Redesigning an antibody Fv against a Dabb family protein

The surface our antibody covers is made of two helical stretches and a loop on a Dabb family protein from Oscillospiraceae. Every structure and binding effect here is computed rather than measured.

Target: MIRHIVFWNLKEEAEGKTKEQNAAVIREGLEALVGKVDGLLMAEVRRNFNPGGMDLCLVSEFESKEALNAYQTNPLHVKVKEFVHKVVTDRAVTDCEL

Starting Fv: VH: QVQLQQPGAELVMPGASVKLSCKASGYSVTSSFLHWVKQRPGEGLEWIGEIFPLIDYINDNQKFKGKATLTVDKSSSTAYMQLSSLTSEDSAVYYCARESSTRTPKEFQEYWGQGTSVTVSS VL: DIQMTQSPSSLSASLGGKVTITCKASQDVGKSFAWYQHKPGKGPRLLIHYISILNPGIPSRFSGSGSGRDYSFSISNLEPVDIATYYCLQSRDTYTFGAGTKLELK

Binder residues carry HC or LC, for heavy or light chain, and all other residues are the target's. Numbering runs sequentially along each chain. Each mutant is made from and compared with the parent, the best design so far.

How would you rate HC T102W: helpful, harmful or neutral? Harmful, the prediction says. Both threonine and tryptophan at this CDR-H3 position only graze E31 and V34, so the contacts leave the loss unexplained.

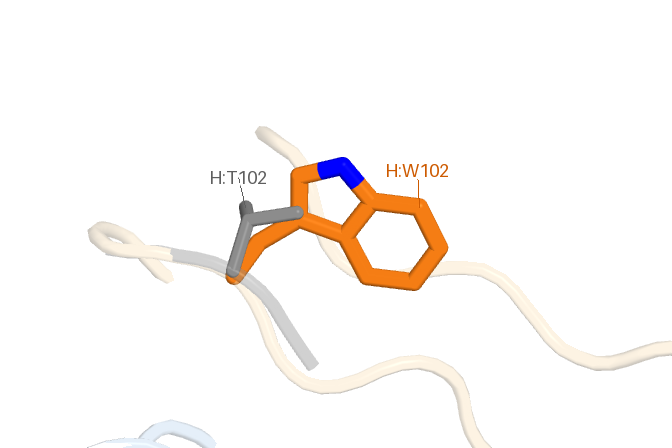
HC T102W is shown with the old side chain gray and the new one orange; target residues, blue in close-ups, are too distant to appear. In every panel, a dashed line is a polar contact in that particular model; the description keeps to bonds found in a majority of the models.

Is HC T102D + HC R103F an upgrade? No, a large predicted downgrade, with no reliable pose. In the parent, HC R103 makes a backbone-to-backbone hydrogen bond with A43 and rests against E44, though near the positive R46. Adding an acid and removing a base may suit E31 and E44 poorly, but we cannot separate the substitutions.

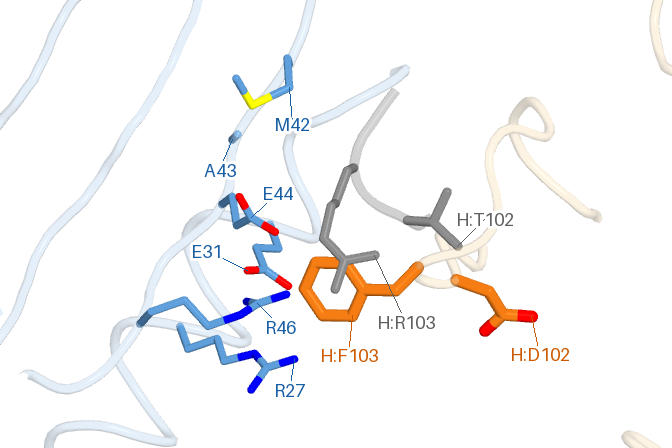
HC T102D + HC R103F is overlaid on the parent's pose, near target E31, A43, E44 and R46.

Any binding penalty from HC E99F? None is predicted, and no bonus either. This CDR-H3 glutamate forms a salt bridge with K36, whereas phenylalanine finds no lasting partner. The pose shifts, and new contacts, including a salt bridge from LC R92 to D38, may offset the losses. We keep the parent.

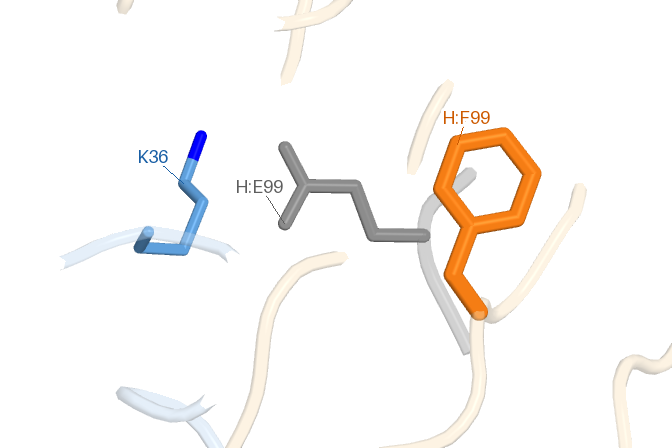
HC E99F is shown with target K36.

Which direction does binding move with HC E50K + HC D56K + HC P105V + LC S32T? Sharply downward in the prediction, and no pose is convincing. In the parent, HC E50 pairs with K36, HC D56 has a backbone hydrogen bond with K79, HC P105 lies against V34 and L41, and LC S32 skims the target's loop. Placing lysines opposite lysines plausibly causes repulsion, though no substitution is tested alone.

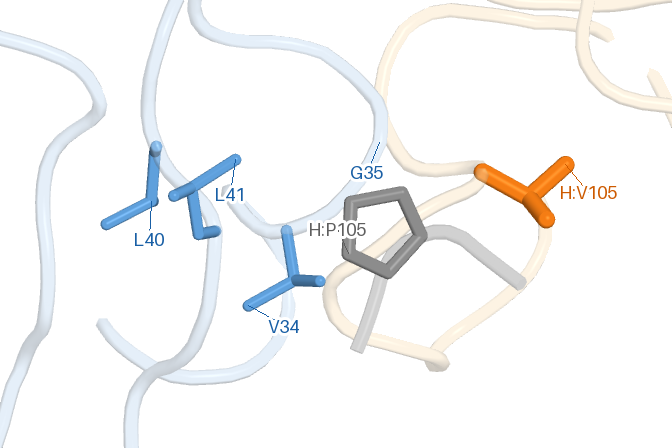
HC P105V is overlaid on the parent's pose, with target V34, G35, L40 and L41.

Does LC Y50I help, hurt or do neither? It is predicted to help, and becomes the parent. The CDR-L2 tyrosine sits against G35 and hydrogen-bonds to the V37 backbone, while isoleucine merely brushes G35. Contact is lost, so the reason for the gain is unclear.

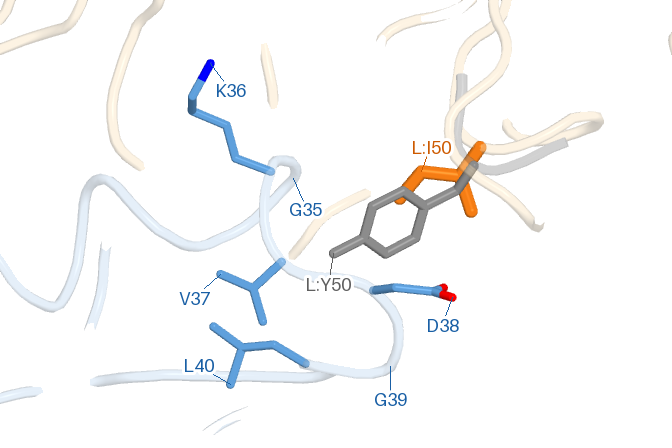
LC Y50I is shown with target residues G35 through L40.

Is HC E107R an upgrade? Yes, a predicted upgrade, and we carry it forward. The CDR-H3 glutamate has no stable contact, but arginine hydrogen-bonds to the backbone of A32 and V34, and its own backbone bonds with that of G35. A long hydrogen-bond donor probably suits the carbonyls exposed where a helix ends. The pose also shifts: HC S31 gains a hydrogen bond to E28, and HC R103 releases A43.

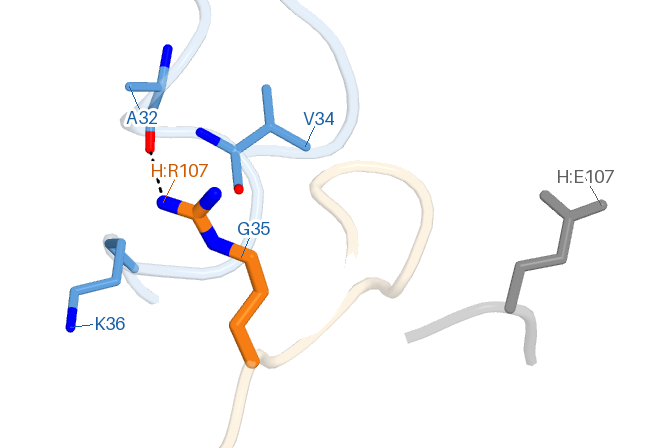
HC E107R is shown with target A32, V34, G35 and K36, the old binder overlaid on the new pose.

Any penalty from HC F33Y + HC L54E + HC K106Y + LC S32R? Yes, a heavy one is predicted, with no dependable pose. The parent's HC F33 touches K36 and L76, HC L54 touches V25 and E28, and HC K106 pairs with D38, while LC S32 is unengaged. An acid beside E28 or the removal of that salt bridge could be responsible, but the effects are entangled.

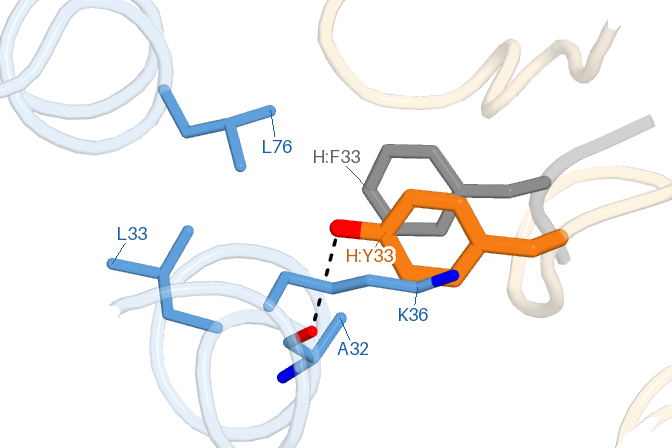
HC F33Y is shown with target A32, L33, K36 and L76.

Which way does binding go with HC R103K? Nowhere; the prediction stays flat and the parent stands. In the current pose neither side chain holds on to the target, and the charge is preserved.

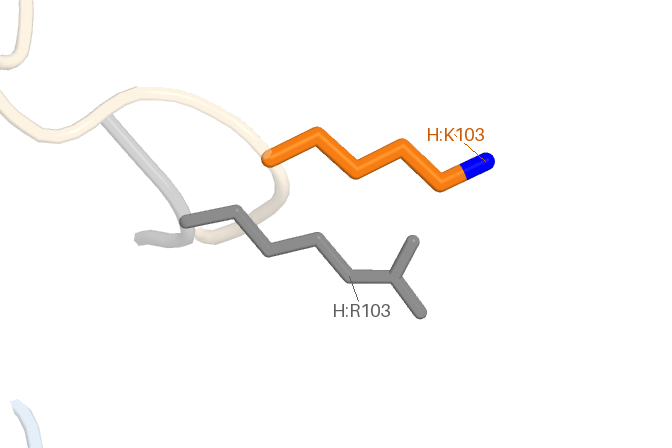
HC R103K is shown with no target residue in range.

How does HC T104V rate: help, harm or no change? Severe harm is predicted. This CDR-H3 threonine grazes G35, and valine grazes V34. Elsewhere, hydrogen bonds from HC S31 to E28 and HC R107 to A32 disappear, as does HC Y57 packing against K79. Perhaps the threonine hydroxyl helps shape the binder's loop.

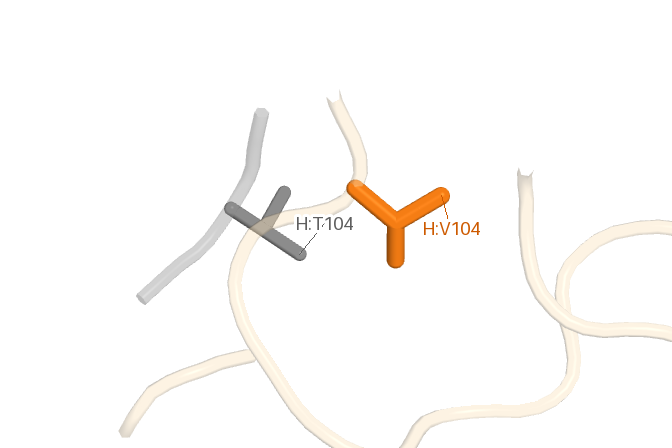
HC T104V is shown with no target residue near enough to draw.

Would you call HC I55V + HC K106R an upgrade? Yes, by the computation, and it is our new parent. In CDR-H2, valine keeps isoleucine's contacts with K79 and V80. In CDR-H3, lysine's salt bridge with D38 gives way to an arginine lying along A32, G35 and K36 and bonding to the A32 backbone. HC R107 trades its bonds to A32 and V34 for one to G35, while HC F52 reaches L76 and HC Y57 reaches P75. Broader packing may explain the gain, which belongs to the pair.

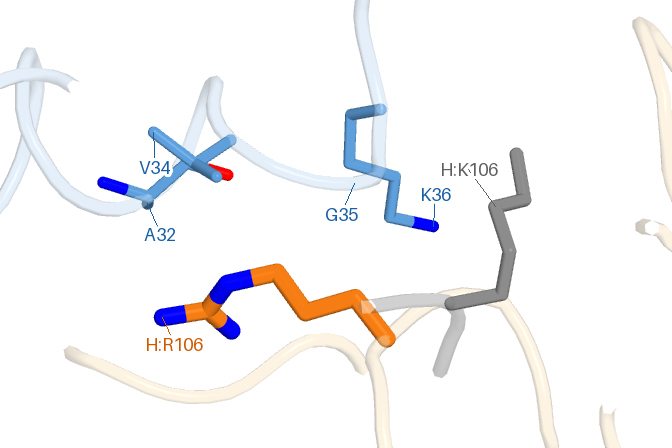
HC K106R is shown with target A32, V34, G35 and K36, the old binder overlaid on the new pose.

Does HC Q109M carry a binding penalty? Yes, a penalty is predicted. Neither residue at this CDR-H3 position engages the target, but HC R106 leaves A32 and G35 and pairs with D38. The damage may therefore be indirect.

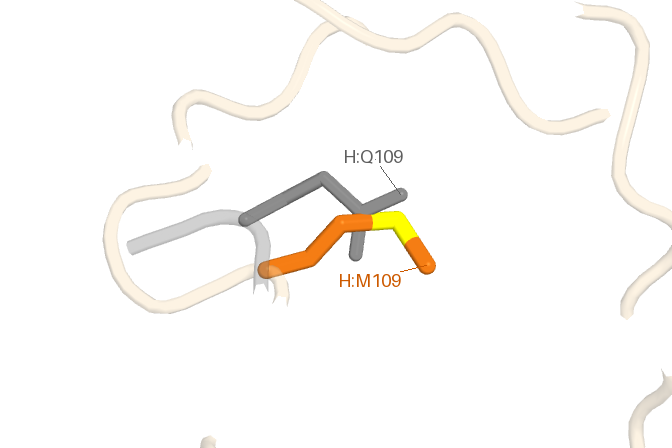
HC Q109M is shown with no target residue nearby.

Where does binding head with LC N55Q? Nowhere much, as modelled, so the parent stays. These similar amides in CDR-L2 both lack a lasting target contact.

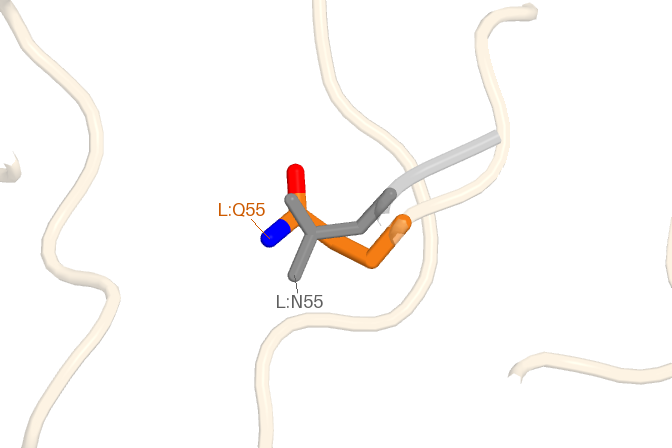
LC N55Q is shown with no target residue in range.

Is HC F33L helpful, harmful or neutral? Very harmful, in the prediction. The CDR-H1 phenylalanine spans A32, K36 and L76, whereas leucine reaches only K36, and HC R106 also loses A32. The broad ring seems to bridge the two helices in a way leucine cannot.

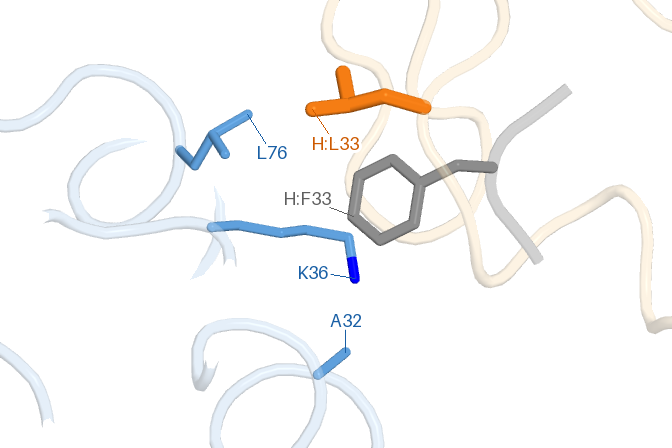
HC F33L is shown with target A32, K36 and L76.

Is HC S100G + HC S101Q + HC R103K + LC V29I an upgrade? Yes, a computed upgrade, and all four pass into the parent. None of these CDR-H3 and CDR-L1 positions steadily touches the target, before or after. HC E99 regains packing against K36 and HC R106 loses its bond to A32, which hardly explains the gain. HC R103K alone is neutral in an earlier parent, but we cannot assign credit here.

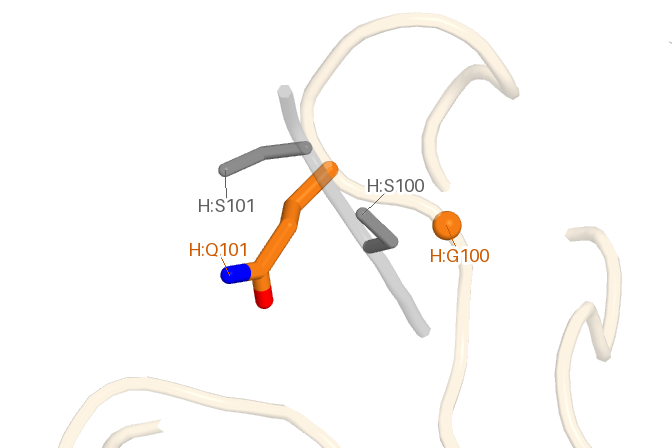
HC S100G and HC S101Q are shown with no target residue close enough to draw.

Any binding penalty from HC L54Y? Yes, a large predicted one. Both leucine and tyrosine in this CDR-H2 position lie against V25 and E28, so the contacts offer no clear cause. The larger, more polar ring may fit less comfortably.

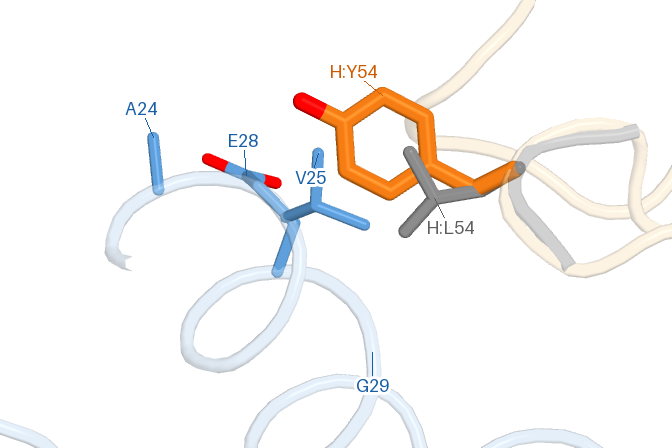
HC L54Y is shown with target A24, V25, E28 and G29.

Which direction does HC Y57T take binding? Steeply downward, as modelled. The CDR-H2 tyrosine covers P75, L76 and K79, while threonine keeps only K79, and HC F52 slips off L76 too. A short side chain probably leaves this nonpolar patch uncovered.

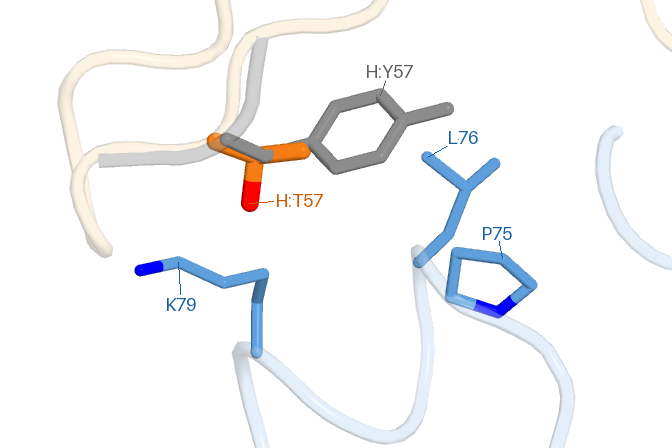
HC Y57T is shown with target P75, L76 and K79.

Does LC Y95G help, hurt or change nothing? It is predicted to hurt. The CDR-L3 tyrosine hydrogen-bonds to K36, and glycine has no side chain to do so. HC R107 also loses its bonds to the G35 and K36 backbone, and new salt bridges elsewhere apparently do not compensate.

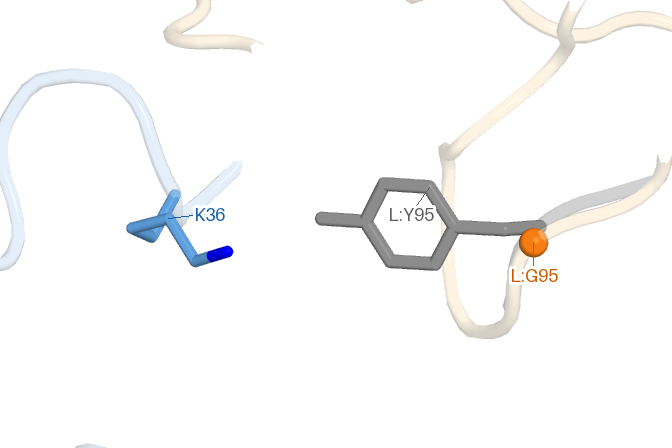
LC Y95G is shown with target K36.

Is HC D56E an upgrade? No, the prediction makes it more of a sidegrade, and we keep the parent. Either acid in this CDR-H2 position only brushes K79, so the extra length adds no contact.

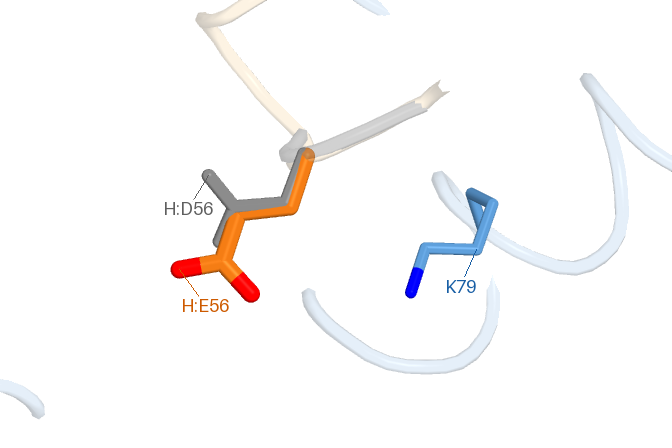
HC D56E is shown with target K79.

The best design overall is HC I55V + HC S100G + HC S101Q + HC R103K + HC K106R + HC E107R + LC V29I + LC Y50I. It is predicted to bind far better than the start, with a confidently modelled interface.

Final Fv: VH: QVQLQQPGAELVMPGASVKLSCKASGYSVTSSFLHWVKQRPGEGLEWIGEIFPLVDYINDNQKFKGKATLTVDKSSSTAYMQLSSLTSEDSAVYYCAREGQTKTPRRFQEYWGQGTSVTVSS VL: DIQMTQSPSSLSASLGGKVTITCKASQDIGKSFAWYQHKPGKGPRLLIHIISILNPGIPSRFSGSGSGRDYSFSISNLEPVDIATYYCLQSRDTYTFGAGTKLELK

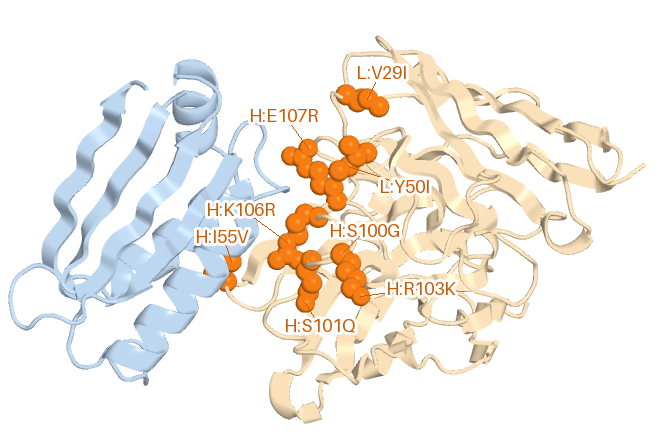
The final complex has the target in pale blue and the binder in pale orange, with side chains that differ from the start as orange spheres.

So what does this target want? At its loop, the predictions favor surrounding K36 with the acids HC E50 and HC E99 and the hydroxyl of LC Y95, although HC E99 is replaceable in the starting design. They also favor long, positive side chains, with HC R106 lying along A32, G35 and K36, and HC R107 bonding to the loop backbone and joining LC R92 at D38.

Over the helices, they favor aromatic rings at HC F33, HC F52 and HC Y57 around L76. Aliphatic side chains suit the neighboring spots, HC L54 against V25 and E28 and HC V55 against K79 and V80, while HC S31 offers E28 a hydroxyl. Isoleucine is preferred to tyrosine at LC 50.

The predictions argue against shrinking HC F33, HC Y57 or LC Y95, putting tyrosine at HC 54 and, less certainly, replacing the acids near K36 and K79 with lysines. They also disfavor HC T102W, HC T104V and HC Q109M, a reminder that CDR-H3 positions with little target contact are not necessarily free to change.